The target was an EthD domain-containing protein: MSTTPQLLVTILYPSVEGATFDLEYYNNKHLPLVAEKWGKHGLTSYYVADLRGAPGPYSIQSTIIWEGSIETFQRAATEDGAEVHADVANFSSEKPIALVGPVVKSQI

The starting binder was a nanobody (VHH), numbered sequentially along its chain: EVQLVESGGGLVQPGGSLRLSCAASGFALSYYWMSWVRQAPGKGLEWIGRIANERRTKYNPSLKSLVTISRDNSKNTLYLQMNSLRAEDTATYYCAREEGWEGSNDWIWGQGTTVTVSS

Here is the predicted structure of the unmutated complex.
């Protein structure tokens, strides 16, 4: 377990002028879909932060704890990503960016 | 194989209207953000707009009064309606399937259809 690579997969939704985001749908519909599709590929847990209370370029941040290599994340996005991608339009006016990196340090 | 084939281009007079089509094969276009992009002769690419679903379209602000993007999921076809055409709208028009992440360069492109606006 501790020898298995881990990634942080951070998803950021832009806070551009006129952007909209339905957080209730995201939390109650989208994230369960993501867990259903990607749980078998490496997704273990995730955290959602609401950034809309302060100025900045992003409105919502989700960070996924991923057990696996970057190639396993890329495969999940390719093989089981179509429904996840299509669902984004149901809650966000903006397409997200993804920041993916191997975990180099963790501490509880 | 994933393919996009544009059609409906041709010669049109200034002030006229034209509807372009983009037939998709190898994937369901309803699962992707789809864009229209044009390239005037000797110019760079100019993004026209995109559709994510029937309720979520976004347009280049300079063009939004002139264009409408729609789709017919049962025909797997994307449309671009253009109105009040001007000579500067002469271009090759491309449809494209966007990658799921903003900033990705792995778009899938059609071959383009040429629109000429001239008297």
């Amino acid at each position: 377990m501790s020898t298995t690579p881990q990634l942080l997969v951070t998803i950021l939704y832009p806070s551009v002028e006129g952007a909209t985001f339905d957080l209730e749908y995201y939390n109650n519909k989208h994230l369960p879909l993501v867990a259903e599709k990607w749980g078998k590929h490496g997704l273990t847990s995730y955290y959602v932060a609401d950034l809309r209370g302060a100025p900045g370029p992003y409105s919502i941040q989700s960070t996924i704890i991923w057990e696996g290599s970057i190639e396993t994340f890329q495969r999940a996005a390719t093989e089981d990503g179509a429904e996840v991608h299509a669902d984004v339009a149901n809650f966000s006016s903006e397409k997200p960016i993804a920041l993916v990196g191997p975990v180099v340090k963790s501490q509880i | 194989e994933v393919q996009l084939v544009e059609s409906g281009g041709g010669l049109v007079q200034p002030g006229g209207s034209l509807r372009l089509s983009c037939a998709a094969s190898g994937f369901a276009l309803s699962y992707y953000w789809m864009s229209w992009v044009r390239q005037a002769p000797g110019k760079g690419l100019e993004w026209i707009g995109r559709i994510a679903n029937e309720r979520r379209t976004k347009y280049n602000p300079s063009l939004k009064s002139l264009v409408t993007i729609s789709r017919d999921n049962s025909k797997n076809t994307l449309y671009l309606q253009m109105n009040s055409l001007r000579a500067e709208d002469t271009a090759t028009y491309y449809c494209a399937r966007e990658e799921g992440w903003e900033g990705s360069n792995d778009w899938i492109w059609g071959q383009g259809t040429t629109v000429t606006v001239s008297s």

All structures and outcomes described here were computed rather than measured.

The swaps E98D and W101M in the binder's CDR3 left its predicted hold on the target looser than that of the starting design. They shortened an acidic side chain and replaced an aromatic ring with a flexible thioether. Neither design could be placed reliably on the target, so contacts offered no explanation. The start remained the baseline, the design on which the next variant was built.

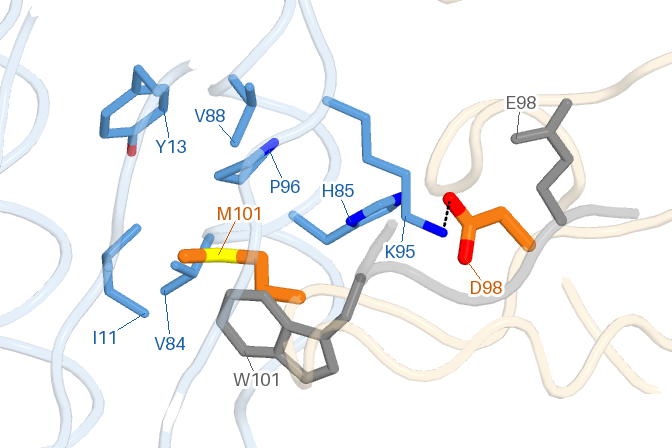
E98D and W101M, with old side chains in gray, new ones in orange and target residues, including Ile11, His85 and Lys95, in blue. In every panel, a dashed line is a polar contact in that particular model; the discussion ignores those that don't recur across predictions.

The modelled grip of the variant carrying R50L and R56S in CDR2 loosened. Both swaps removed a long, positively charged side chain, but without a dependable pose the decline could not be traced to any contact. The baseline was unchanged.

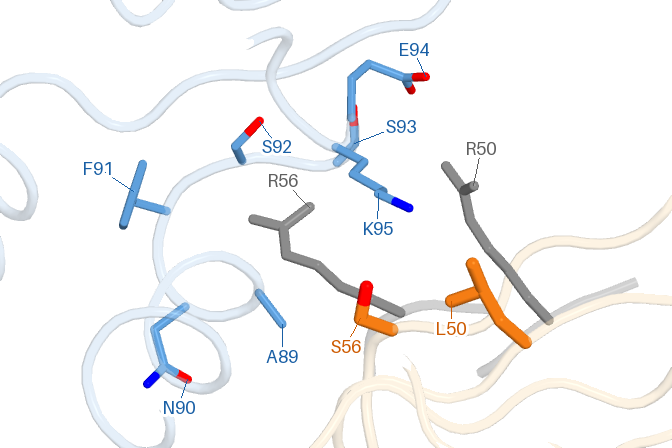
R50L and R56S beside the target stretch from Ala89 to Lys95.

The model suggested that E99P and E102R in CDR3 left affinity higher than before. The binder now adopted a well-defined pose, with Pro99 making a backbone hydrogen bond to target Lys95. Binder Arg102 lay against target Pro14 and Lys95 and paired backbone to backbone with Pro96. Removing negative charge near a lysine plausibly helped, although neither swap was tested alone. Both entered the baseline.

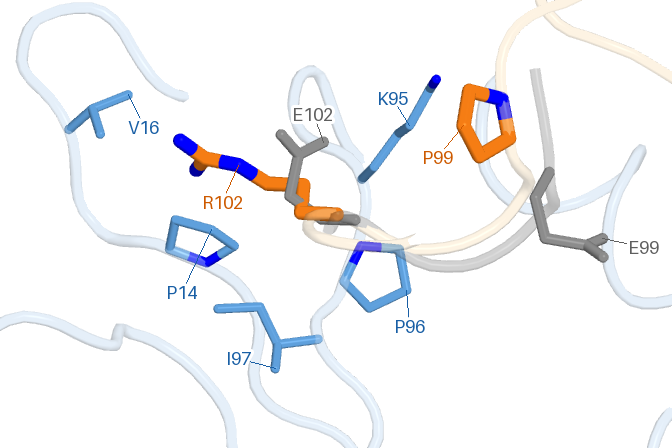
E99P and E102R with target Pro14, Val16, Lys95, Pro96 and Ile97.

S30R in CDR1, together with T57R in CDR2, seemed to diminish predicted affinity. Binder Ser30 had only grazed target Ala86, and binder Thr57 had made no lasting contact, yet the variant lacked a reliable pose. The old contacts did not explain this, and the pair was dropped.

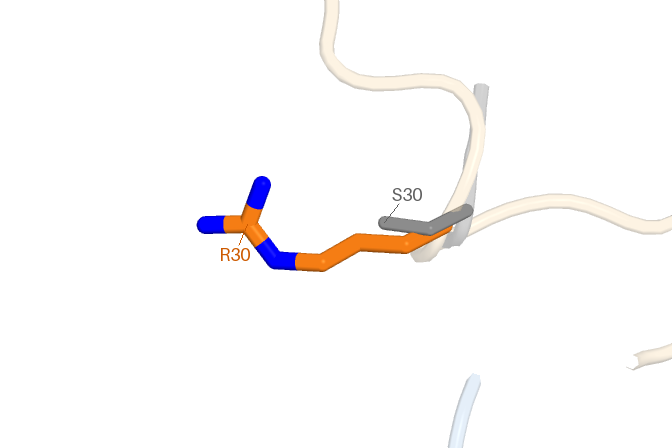
S30R, with no target residue near enough to be drawn.

The G100R variant was expected to show much stronger binding than the baseline. In CDR3, Gly100 had merely brushed target Lys95. Arg100 reached a helical part of the target, resting against Ala82 and His85 and hydrogen-bonding to the backbone of Ala77, while binder Arg102 gained a salt bridge with target Glu94. A long side chain apparently engaged a surface that glycine could not reach, and the swap was kept.

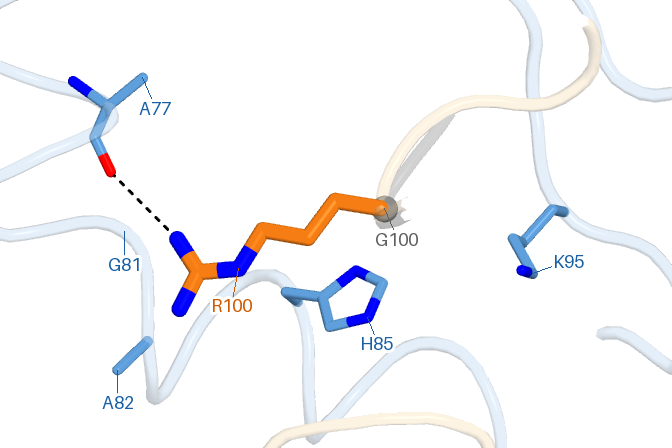
G100R with target Ala77, Gly81, Ala82, His85 and Lys95.

S30R and R100W in the binder, when compared with the baseline, produced tighter predicted binding. Trp100 gave up the hydrogen bond to target Ala77 but covered Gly81 as well as Ala82 and His85; such small helical residues probably left room for a broad, flat ring. Binder Arg30 only skimmed target Glu83 and Ala86. Elsewhere, binder Trp101 gained contact with target Ile97, and binder Tyr31 left target Ala86. The separate effects of the swaps were unresolved, and both were carried forward.

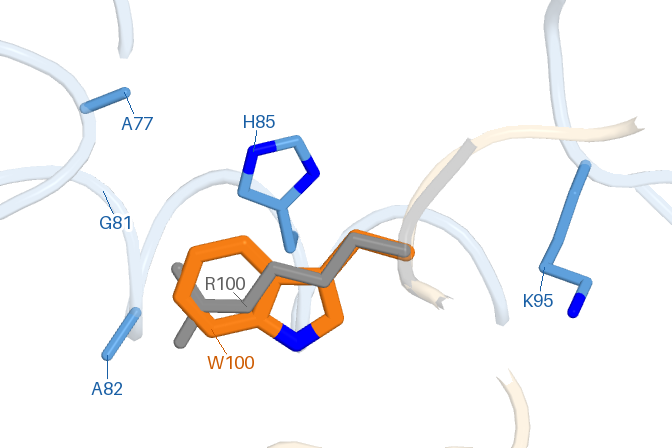
R100W with target Ala77, Gly81, Ala82, His85 and Lys95.

A52I and R56K in CDR2 left the computed hold on the target far looser than the baseline's. Binder Arg56 had hydrogen-bonded to target Thr20 and the backbones of Ala89 and Ser92, while lying along Ala89 and Ser93. Lys56 kept only the bond to Ala89. Binder Ile52 pressed on target Ala89, which alanine had scarcely reached, but binder Trp33 and Asn53 lost their packing there, and Trp33 also left target Ser93. Loss of arginine's branched hydrogen-bonding group, crowding by isoleucine, or both may have been responsible. Neither swap was kept.

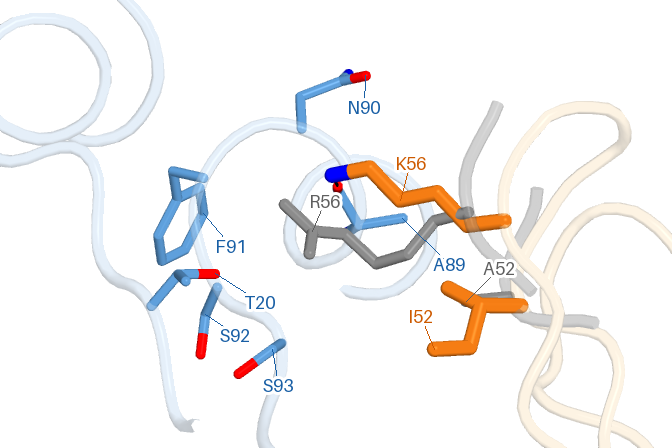
A52I and R56K with target Thr20 and the stretch from Ala89 to Ser93.

The predicted grip of the variant with W100Y and R102K loosened. Binder Tyr100 retained target His85 but not Gly81 or Ala82. Binder Lys102 preserved the packing and backbone bond of arginine yet, despite its like charge, made no salt bridge with target Glu94. The hydrogen bond from binder Arg55 to target Asn90 also disappeared. Both conservative swaps thus shed contacts, and the baseline stood.

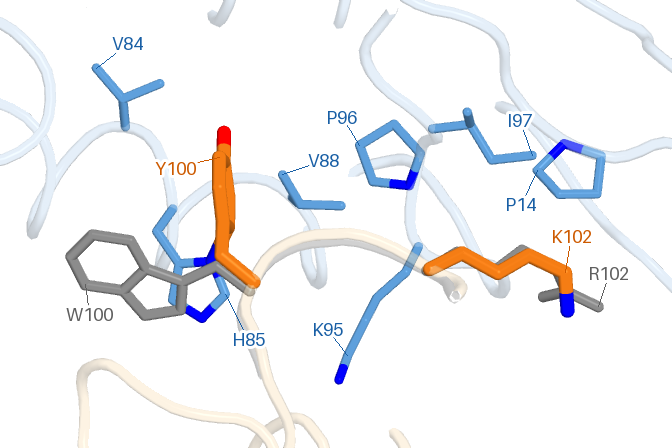
W100Y and R102K with target residues including Pro14, His85, Lys95 and Ile97.

The model suggested that E98V in CDR3 left affinity much lower than before. Binder Glu98 had lain against target Lys95 and formed a salt bridge with it, whereas the short, uncharged valine hardly reached it. Binder Arg50 gained a hydrogen bond to the backbone of target Ser93, and binder Arg56 lost its packing on that serine. The charge pair with Lys95 appeared to matter greatly, and Glu98 was retained.

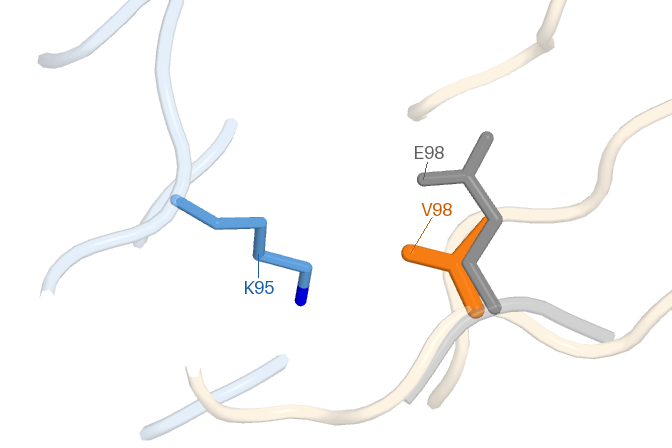
E98V beside target Lys95.

R56F with R102W seemed to diminish modelled affinity sharply. Binder Phe56, whose ring cannot donate hydrogen bonds as arginine does, contacted only target Ser93. Binder Trp102 left the site around target Glu94 to Ile97 for Trp38, Phe73, Ala77, Gly81, Val84 and His85. In this altered pose, binder Tyr31, Trp33 and Trp100 made new contacts with target His85, while Trp33 lost target Ser93 and binder Trp101 lost target Ile97. The new packing apparently did not compensate for the arginines' polar bonds, and the variant was set aside.

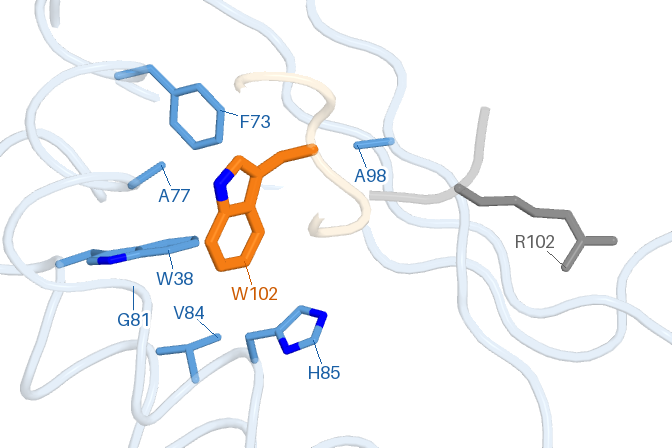
R102W, with the old binder laid onto the new pose, among target residues including Trp38, Phe73, Val84 and His85.

The variant carrying R30Y and W100T was expected to show far weaker binding than the baseline. Binder Tyr30 stayed peripheral, just grazing target Ala86. Binder Thr100 kept target His85 but lost Gly81 and Ala82, and binder Trp101 lost target Ile97. The contacts pointed toward the smaller side chain at position 100, although the paired swaps left this uncertain. Both were discarded.

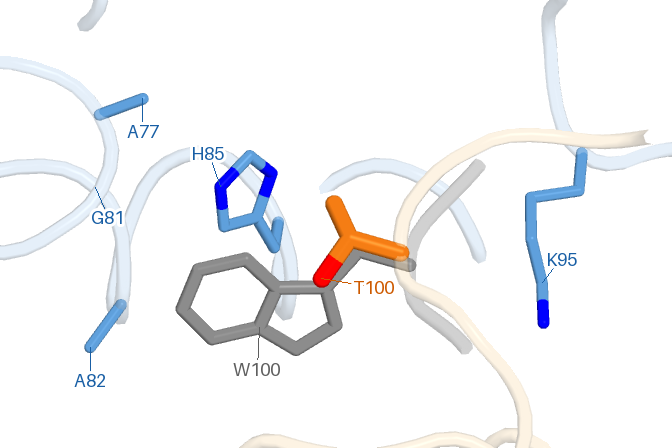
W100T with target Ala77, Gly81, Ala82, His85 and Lys95.

Y31Q in the binder's CDR1, when compared with the baseline, produced looser computed binding. Tyr31 had spanned target Ala82 and Glu83, whereas Gln31 met only Ala82, and binder Trp101 again lost target Ile97. The ring probably covered this helical surface better than a flexible amide, and tyrosine stayed.

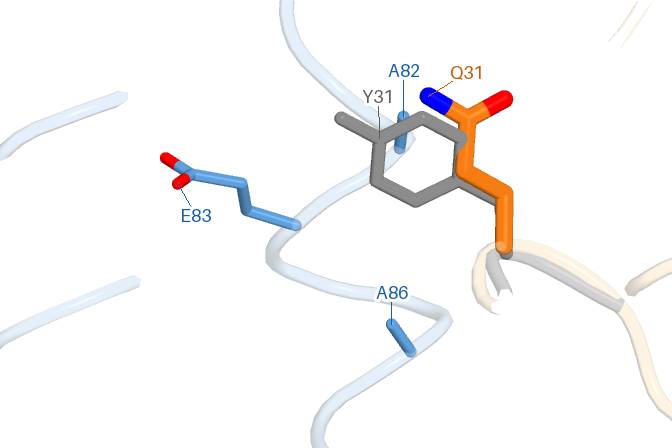
Y31Q with target Ala82, Glu83 and Ala86.

W100Y on its own left the binder's predicted hold looser than the baseline's. Tyr100 again reached target His85 without Gly81 or Ala82. Binder Arg55 lost its bond to target Asn90, and binder Trp101 its packing on target Ile97. The smaller ring was therefore unfavorable even without R102K, and it was not adopted.

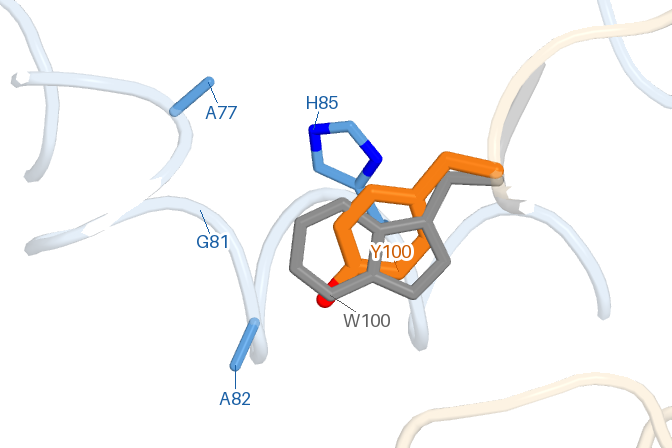
W100Y with target Ala77, Gly81, Ala82 and His85.

The computed grip of the variant with W100H and W101I loosened. Binder His100 rested only on target His85. Binder Trp101 had bridged the target's helical His85, loop residue Pro96 and strand residues Ile11, Ile97 and Ala98, of which Ile101 retained just Ile97 and Ala98. Reduced coverage at either position could have accounted for the result, and both tryptophans remained.

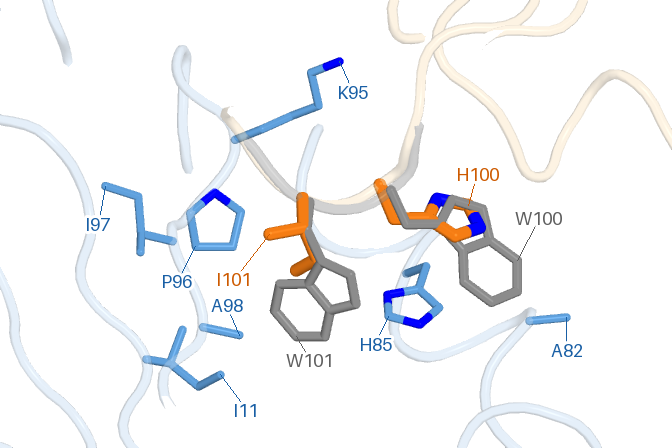
W100H and W101I with target residues including Ile11, His85, Ile97 and Ala98.

The model suggested that Y31V left affinity lower than before. Like glutamine, binder Val31 kept target Ala82 and lost Glu83. Since polar and hydrophobic replacements both fell short, the reach of the tyrosine ring seemed to matter more than polarity. The baseline was kept.

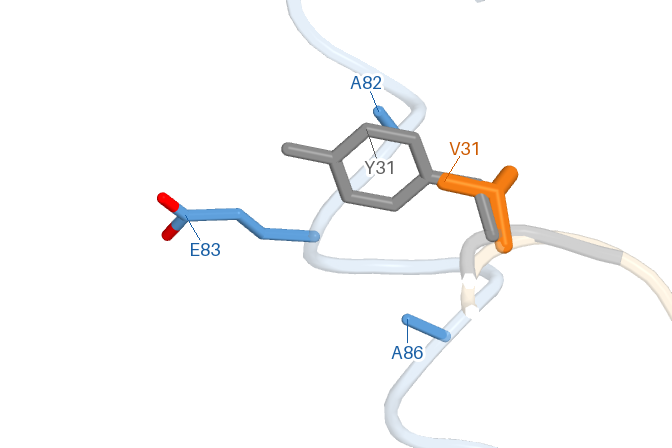
Y31V with target Ala82, Glu83 and Ala86.

W101E seemed to diminish predicted affinity. Binder Glu101 made only glancing contact with target Lys95, Pro96 and Ala98, giving up Ile11, His85 and Ile97, and binder Trp100 slipped off target Gly81. A smaller, charged side chain was presumably ill suited to this largely nonpolar site, and the swap was dropped.

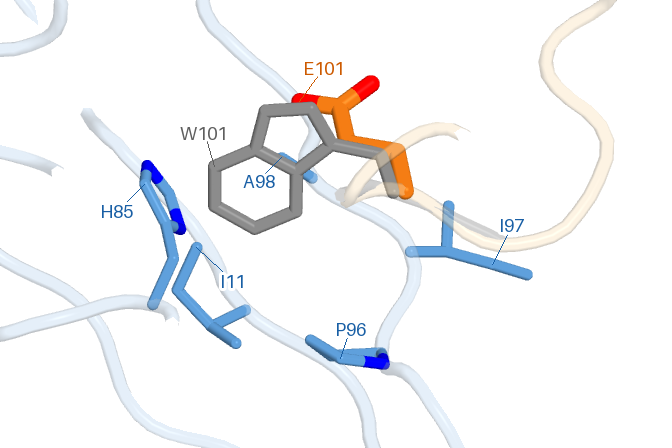
W101E with target Ile11, His85, Pro96, Ile97 and Ala98.

The variant with W33Y in CDR1 and A52P in CDR2 was expected to show much weaker binding than the baseline. Binder Trp33 had lain across target Ala89, Ser93, Glu94 and Lys95, with binder Ala52 just reaching target Ala89. The variant had no trustworthy pose, so a loss of aromatic surface could not be distinguished from distortion of the loop by proline. Neither swap was retained.

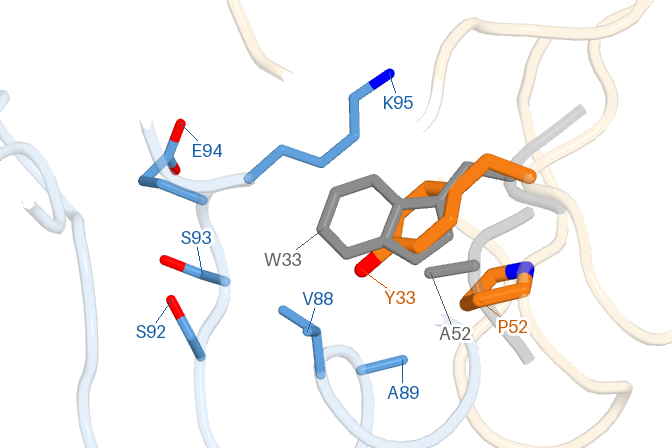
W33Y and A52P with target residues including Ala89, Ser93, Glu94 and Lys95.

The best design overall carried S30R, E99P, G100W and E102R relative to the start. It had a confidently modelled interface and was predicted to bind far better than the starting nanobody. Its sequence was: EVQLVESGGGLVQPGGSLRLSCAASGFALRYYWMSWVRQAPGKGLEWIGRIANERRTKYNPSLKSLVTISRDNSKNTLYLQMNSLRAEDTATYYCAREPWWRGSNDWIWGQGTTVTVSS

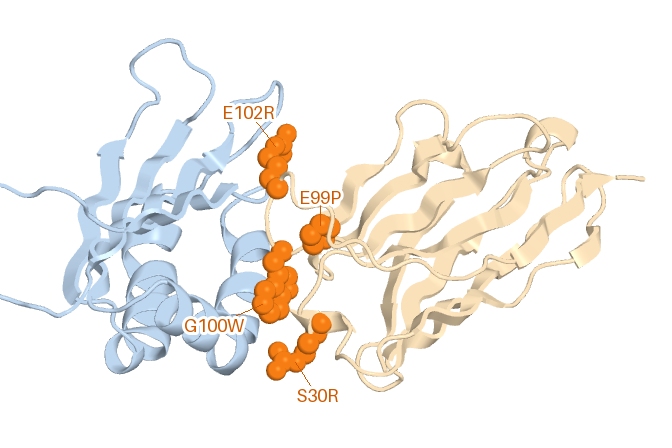
The whole final complex, with the target in pale blue, the binder in pale orange and the side chains that differ from the start as orange spheres.

Taken together, the predictions favored large aromatic side chains on the target's helical face and neighboring strands. Binder Trp100 covered target Gly81, Ala82 and His85, binder Tyr31 covered target Ala82 and Glu83, and binder Trp101 reached from target His85 to Ile11 and the stretch from Pro96 to Ala98. Arginine also served far better than glycine at binder position 100, while position 30 stayed at the margin.

Along the target's loops, the predictions favored matched charges and backbone hydrogen bonds. Binder Glu98 paired with target Lys95 and binder Arg102 with target Glu94, while the binder's backbone at Pro99 and Arg102 bonded to target Lys95 and Pro96, respectively. Binder Arg56 tied target Thr20 to the backbones of Ala89 and Ser92, binder Trp33 lay over the target from Ala89 to Lys95, and binder Asn53 and Arg55 hydrogen-bonded to target Asn90.

The predictions disfavored smaller replacements for binder Tyr31, Trp100 and Trp101, a negative charge at position 101, and loss of the acid at position 98. Replacing Trp33, Arg56 or Arg102, or enlarging Ala52, also fared poorly, although these changes were seen only in paired swaps.